Student: How can a small helical binder grip a surface that mixes greasy side chains with charged ones, when burying a charge is costly? The target is a Rotatin N-terminal domain-containing protein from Rhodnius.

Target: MSFMSGHKLLSRTLAISVMRNLVLNTSNKQKFIVADKLLQTISDLLLDGSIKEREIHDIALITWYLIANSHRGKNAIKAVGLASRLKFTITKDSNPNLMPLLNEILVILK

Starting binder: MIEEIFELIIKLIEGKDESEEEYKKDLEEFVKKARKVYSSNGSSSEEARIQLGENNIDLLEKELKS

The two are predicted to dock like this:
């Protein structure tokens, strides 16, 4: 185990928060939708035992923004299993602060 | 430009197996490129969003220097 693991985890958390902020710009949104490797990476992170609640929250916000008013965004999110993994992770850990956001995401994806 | 930021985010997320020097280099590049993207947005309606994003970048830069 690397001594710098804690610093890498903190930097990862902050980088994900920067990513969330970037997605709020409409021109970046379309580039996120086609970034298959990035979307798969954050989907896989939801299954990583080291994931933090803040990271789950930021990933859910990114998902919500990408699917809002976007058939391509909905398809991209479904293709990497991100919605089902968010549902599993949030409901398994009983994260009450995240349930309203999860419910919003699931309603949009119906 | 933004695609380069995406590749760096992937490296930072999957960084368990990177050496400390490689991780630091990737983090330095991420901070530089993210700040450039935020600095290119100048509309007044986006200033609060830009400020919040720059705060997160500032925190990363502080972590990099520690």
């Amino acid at each position: 185990m690397s001594f710098m693991s804690g610093h890498k985890l903190l930097s990862r958390t902050l980088a994900i928060s920067v990513m969330r902020n970037l997605v709020l710009n409409t021109s970046n949104k379309q580039k996120f939708i086609v970034a298959d490797k990035l979307l798969q990476t954050i989907s896989d992170l939801l299954l990583d035992g080291s994931i933090k609640e803040r990271e789950i929250h930021d990933i859910a916000l990114i998902t919500w923004y990408l699917i809002a008013n976007s058939h391509r965004g909905k398809n991209a999110i479904k293709a990497v299993g991100l919605a089902s993994r968010l549902k599993f992770t949030i409901t398994k850990d009983s994260n009450p602060n995240l349930m309203p956001l999860l419910n919003e995401i699931l309603v949009i994806l119906k | 430009m933004i695609e380069e930021i995406f590749e760096l985010i992937i490296k930072l997320i999957e960084g368990k197996d990177e050496s400390e020097e490689e991780y630091k280099k990737d983090l330095e590049e991420f901070v530089k490129k993210a700040r450039k993207v935020y600095s290119s947005n100048g509309s007044s309606s986006e200033e609060a969003r830009i400020q919040l994003g720059e705060n997160n970048i500032d925190l990363l830069e502080k972590e990099l220097k520690s």

Tutor: It has to cover the grease while leaving polar groups with partners or water. Every structure and outcome here is predicted, and nothing is measured.

Student: In the first trial, do Tyr23 to Met, Leu27 to Lys, Leu59 to Phe and Glu63 to Asp improve binding?

Tutor: No, predicted binding worsens. Met23 loses tyrosine's hydrogen bond to the target's Lys8 backbone, and packing against target Ser11 fades at both 23 and 27. The starting design remains the incumbent, our running best.

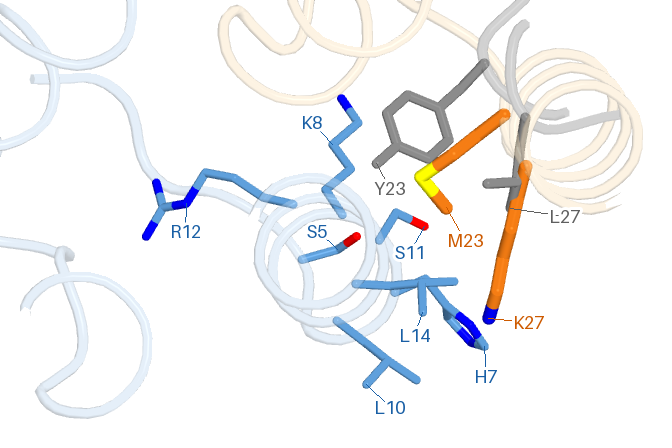
Tyr23 to Met and Leu27 to Lys near target Lys8 and Ser11, with old side chains gray, new ones orange and target residues blue. The close-ups each come from a single predicted structure, whose polar contacts are dashed; the description keeps to bonds found in a majority of the models.

Student: Assess whether Lys16 to Arg and Leu52 to Glu damage binding.

Tutor: They don't; predicted binding is stable. Arg16 preserves the salt bridge to target Asp48, and Glu52 adds one to target Arg20, but without net benefit neither is kept.

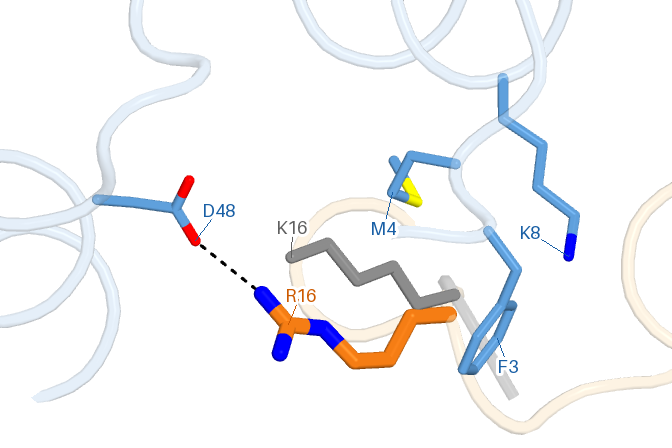
Lys16 to Arg near target Phe3 and Asp48.

Student: Do Leu12 to Val and Glu18 to Arg strengthen or weaken the complex?

Tutor: Neither, as modelled, so the incumbent stays. Position 12 only grazes the target either way. Position 18 bonds to target Lys8 through its backbone, which may explain why reversing its charge is tolerated.

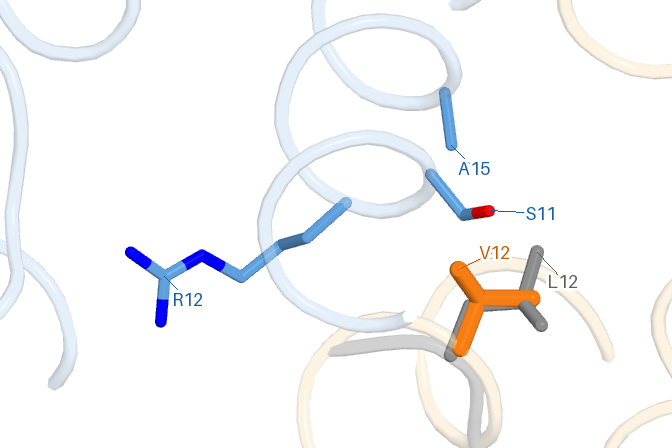
Leu12 to Val near target Arg12 and Ala15.

Student: Do Phe6 to Leu and Ile13 to Thr help?

Tutor: No, computed binding drops, and both are discarded. Leu6 loses the target's Lys31 and Ala35, Thr13 loses its Leu45, and the binder shifts. The smaller side chains probably cover this largely greasy stretch less well.

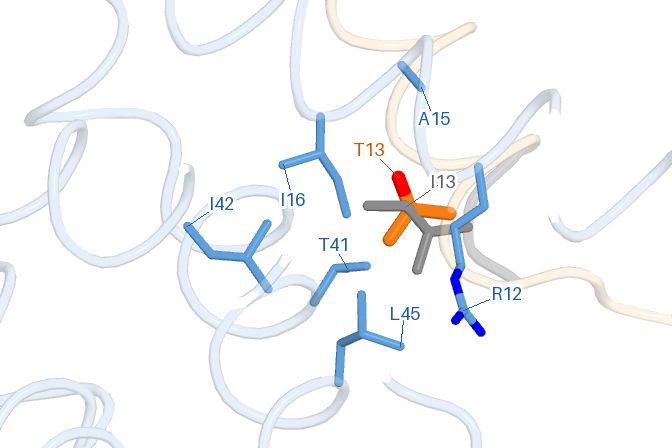
Ile13 to Thr near target Arg12, Thr41 and Leu45.

Student: Do Leu12 to Phe, Phe30 to His, Asn41 to Ala and Glu63 to Asp damage binding?

Tutor: They do; predicted binding suffers badly, leaving no reliable model of the complex. Polar histidine may be a poor substitute for Phe30 against target Ala15 and Val18, though the edits cannot be separated.

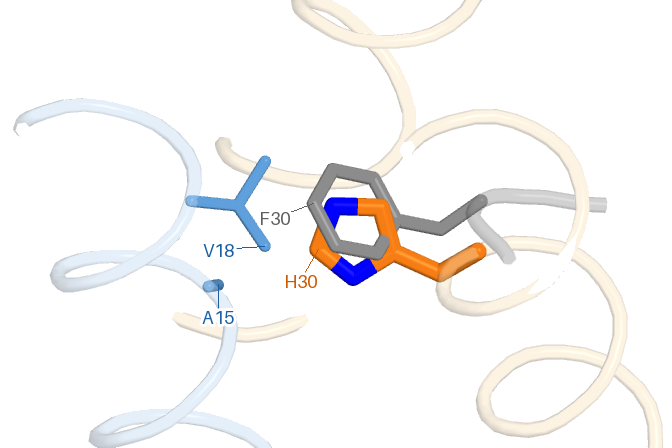
Phe30 to His near target Ala15 and Val18.

Student: Do Lys16 to Arg, Glu18 to Ala, Tyr23 to Phe and Glu63 to Val strengthen or weaken the complex?

Tutor: They strengthen it in the prediction, making this the incumbent. Phe23 gives up a hydrogen bond but adds packing on target His7, and Val63 settles against target Leu10, which glutamate only brushed. Arg16 and Ala18 preserve the salt bridge and backbone bond. Better nonpolar coverage is a plausible shared explanation.

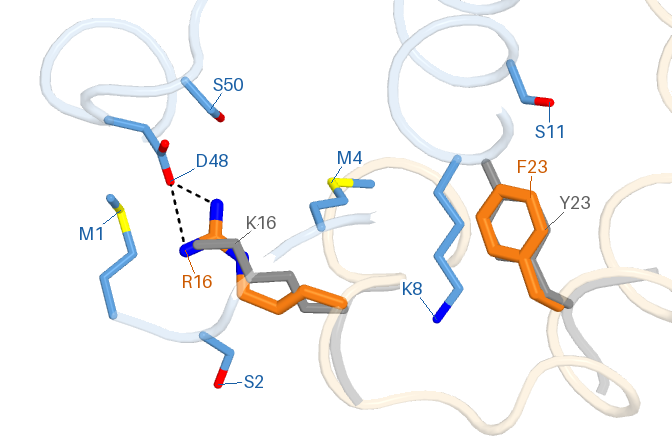
Lys16 to Arg and Tyr23 to Phe near target Met4, Lys8, Ser11 and Asp48.

Student: Do Ile9 to Thr, Ala18 to Leu, Glu20 to Leu and Tyr38 to Pro improve binding?

Tutor: No, predicted binding is far worse, with no trustworthy placement. In the incumbent, Ile9 rests on target Met19 and Leu38, and Glu20 pairs with target Lys8. The edits threaten both, and proline may distort the second helix.

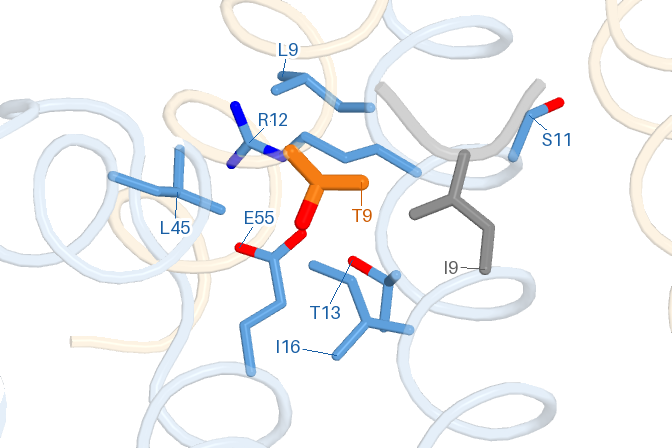
Ile9 to Thr, overlaid on the earlier pose, with target Arg12, Ile16 and Leu45.

Student: Assess whether Ile5 to Lys, Arg16 to Lys, Glu20 to Asp and Glu46 to Asp hurt.

Tutor: They do, severely, in the prediction, and no dependable structure emerges. Shorter Asp20 might miss the target's His7 and Lys8, and Lys5 puts charge near its Leu22, but the cause is unresolved.

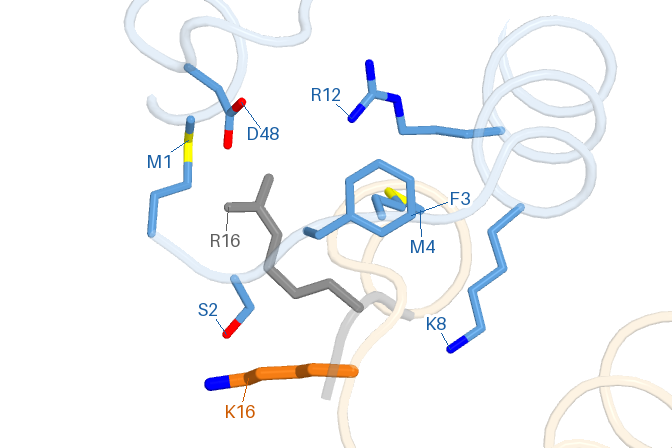
Arg16 to Lys, overlaid on the earlier pose, with target Met4, Arg12 and Asp48.

Student: Do Arg49 to Asn and Gly53 to Ala strengthen or weaken the complex?

Tutor: Neither, as computed, so they are set aside. Both new side chains pack against target Asn21, but the binder's Tyr38 loses its packing there, perhaps offsetting the gain.

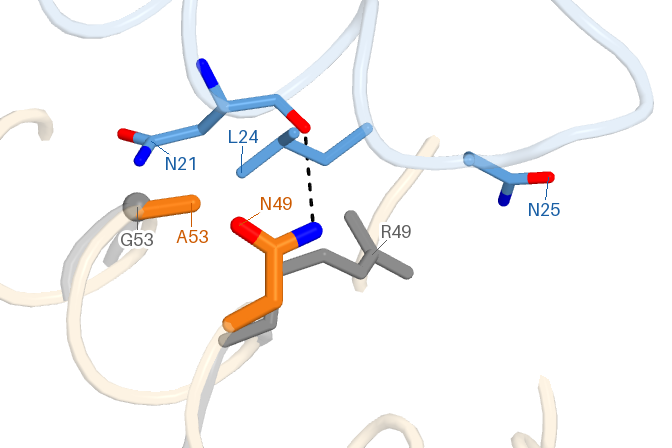
Arg49 to Asn and Gly53 to Ala near target Asn21 and Leu24.

Student: Do Glu20 to Met, Glu46 to Asp, Arg49 to Glu and Val63 to Ile help?

Tutor: No, modelled binding falls. Met20 cannot keep the polar bonds to target His7 and Lys8, and Glu49 lets go of target Asn21 and Leu24. The binder shifts, and Ile63's new packing apparently fails to compensate.

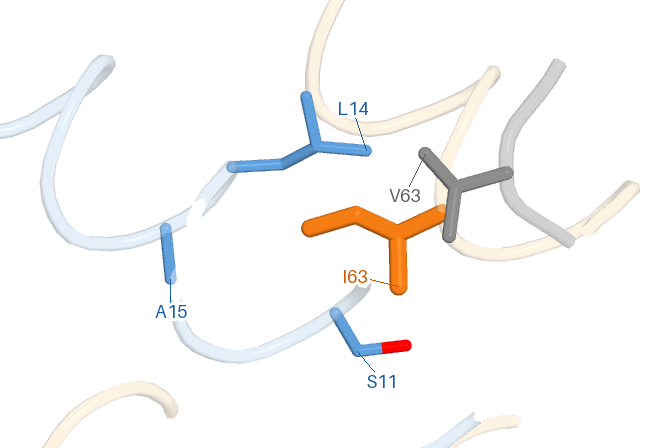
Val63 to Ile near target Ser11, Leu14 and Ala15, with the old binder overlaid on the new pose.

Student: Do Ile2 to Leu and Arg49 to Asn damage binding?

Tutor: They don't; predicted binding holds steady, and the incumbent stays. Leu2 trades target Leu22 for Asn28. Asn49's amide hydrogen-bonds with target Asn21, suggesting that arginine's charge is dispensable.

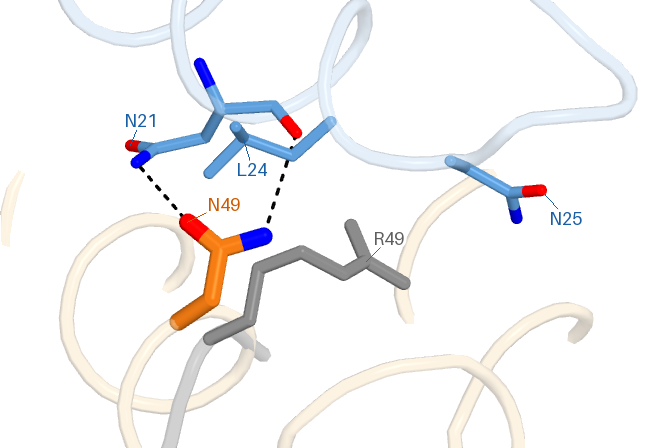
Arg49 to Asn near target Asn21 and Leu24.

Student: Do Phe6 to Trp, Arg16 to Lys and Phe23 to Tyr strengthen or weaken the complex?

Tutor: Neither, by prediction, so none is adopted. Trp6 still covers the target's Phe32 and Leu38, Lys16 still pairs with its Asp48, and Tyr23 regains the bond to its Lys8 backbone. Each position seems to keep its role.

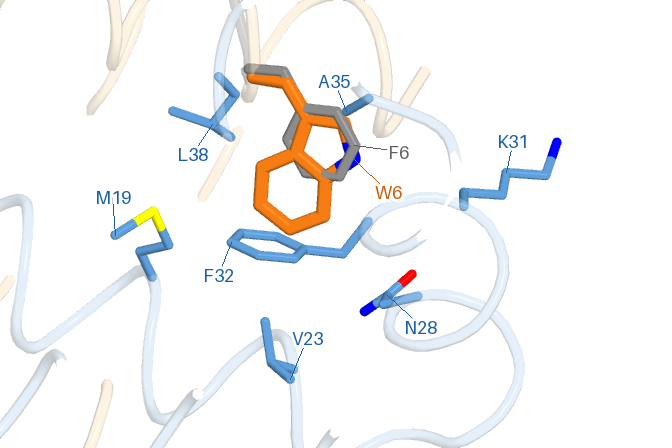
Phe6 to Trp near target Asn28, Phe32 and Leu38.

Student: Do Ile9 to Asp, Ile13 to Arg, Phe23 to His and Ala34 to Gly improve binding?

Tutor: No, computed binding is much worse, with no credible arrangement. The isoleucines cover the target's Ile16, Met19, Leu38 and Leu45, where burying charges is probably expensive. Glycine may also loosen the second helix.

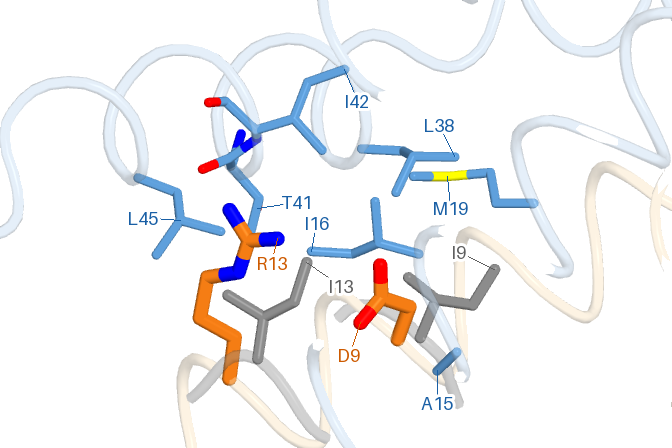
Ile13 to Arg and Ile9 to Asp, overlaid on the earlier pose, with target Ile16, Met19, Leu38 and Leu45.

Student: Assess whether Glu3 to Phe, Ala18 to Pro, Phe30 to Leu and Leu59 to His hurt.

Tutor: They do; predicted binding suffers greatly. Pro18 loses the backbone bond to target Lys8, Leu30 no longer reaches target Ala15, and His59 only skims target Leu14. These losses seem to outweigh Phe3's added packing.

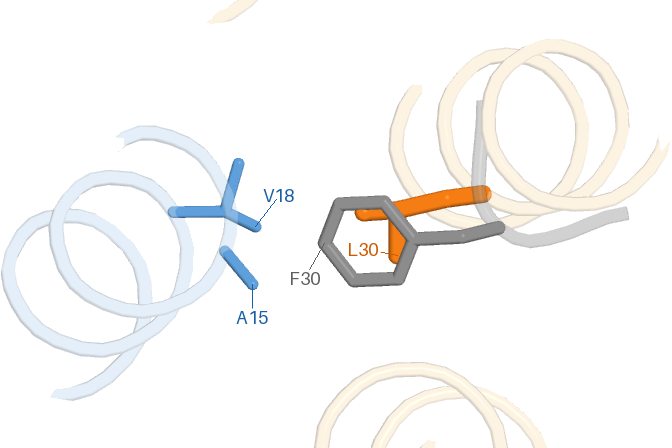
Phe30 to Leu near target Ala15 and Val18.

Student: Do Arg49 to Asn, Leu52 to Glu and Gly53 to Ala strengthen or weaken the complex?

Tutor: They strengthen it, as modelled, and all enter the incumbent. Asn49 and Ala53 close around target Asn21, while Glu52 replaces a glancing contact with a salt bridge to target Arg20. The other two edits were neutral without it, so Glu52 appears to tip the balance here, although it brought no gain when paired with Arg16 in the starting design.

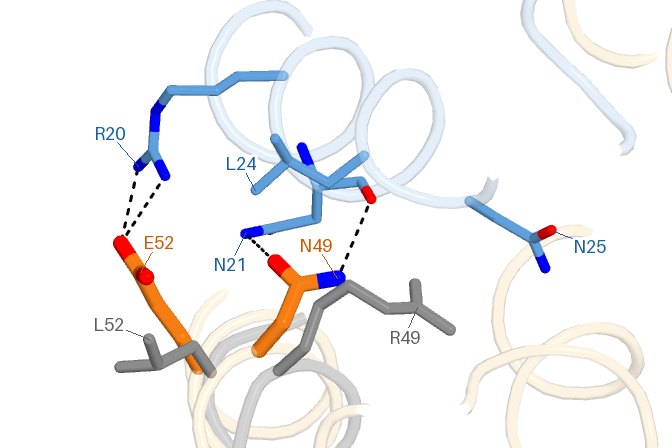
Arg49 to Asn and Leu52 to Glu near target Arg20 and Asn21.

Student: Do Glu3 to Pro, Ser43 to Trp and Val63 to Phe help?

Tutor: No, predicted binding is about the same, so the incumbent stands. Pro3 forfeits a salt bridge to target Lys31, position 43 stays clear of the interface, and Phe63 keeps target Leu10 while exchanging His7 for Leu14.

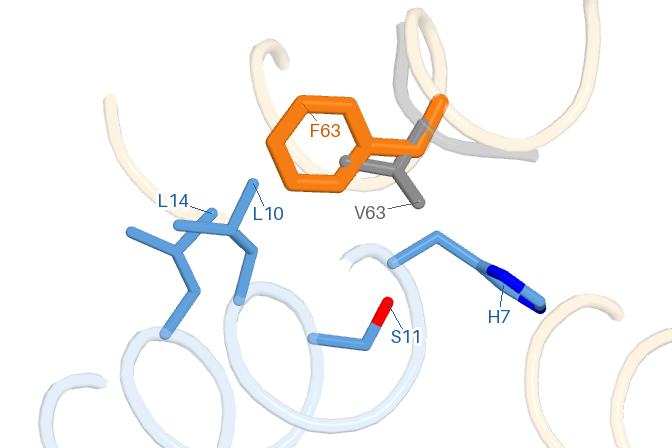
Val63 to Phe near target His7, Leu10 and Leu14.

Student: Do Ile13 to Glu and Arg16 to Asp damage binding?

Tutor: They do, heavily, in the prediction. Glu13 loses the target's Ile16 and Leu45, while Asp16 loses the bridge to its Asp48 and may be repelled by it. The binder shifts, and its Glu20 disengages too.

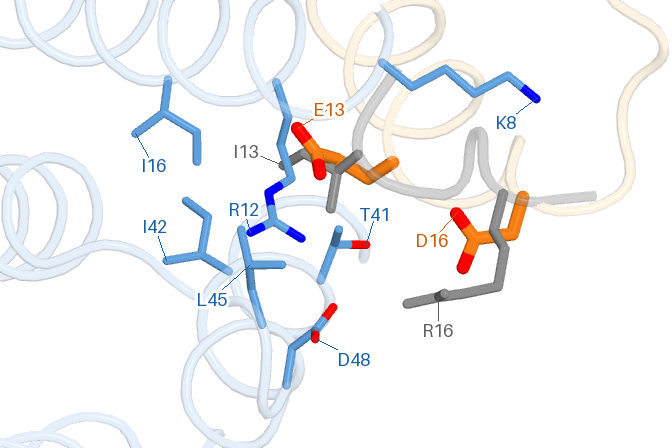
Ile13 to Glu and Arg16 to Asp near target Ile16, Leu45 and Asp48.

Student: Do Phe6 to Ile and Ile10 to Leu strengthen or weaken the complex?

Tutor: They strengthen it, as computed, and both are kept. Ile6 retains the target's Lys31, Phe32, Ala35 and Leu38, and Leu10 retains its Lys37 and Leu38, so their partners alone don't explain the gain. The first helix may sit better, since Ile2 now reaches target Phe32 and Glu14 hydrogen-bonds to target Thr41.

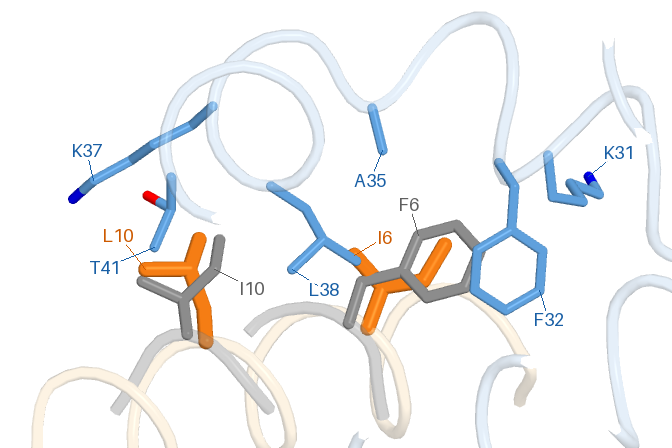
Phe6 to Ile and Ile10 to Leu near target Phe32, Lys37 and Leu38.

Student: Which design is best overall?

Tutor: That last one, with a confident model and far better predicted binding than the start.

Final binder: MIEEIIELILKLIEGRDASEEEFKKDLEEFVKKARKVYSSNGSSSEEANIQEAENNIDLLEKVLKS

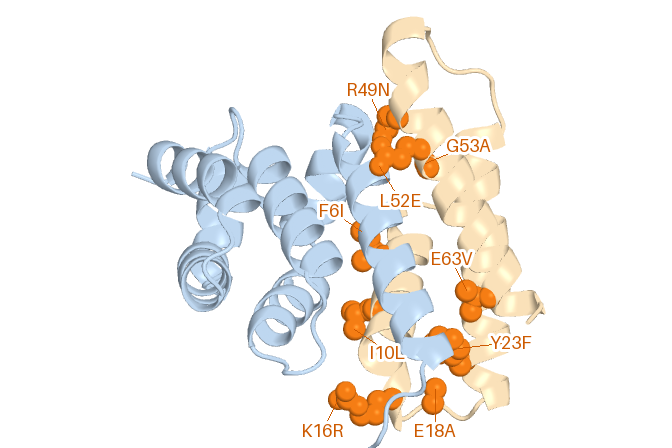
The final complex, with the target pale blue, the binder pale orange and side chains that differ from the start as orange spheres.

Student: So what does this target want?

Tutor: The predictions favor nonpolar side chains at binder positions 6, 9, 10 and 13, over the target's Ile16, Met19, Phe32 and Leu38. They also favor an aromatic ring at 23 beside target Lys8, Phe30 over target Ala15 and Val18, and a hydrophobic residue at 63 against target Leu10.

Around that core, they favor Glu20 for target Lys8, Glu52 for target Arg20, and Asn49 with Ala53 around target Asn21. Lysine or arginine suits position 16, although its bridge to target Asp48 is absent from the final model.

Avoid polar or charged replacements at 9, 13 and 30, acid at 16, and proline at 18 or 38. These warnings come from combined edits, so each one's individual cost remains uncertain.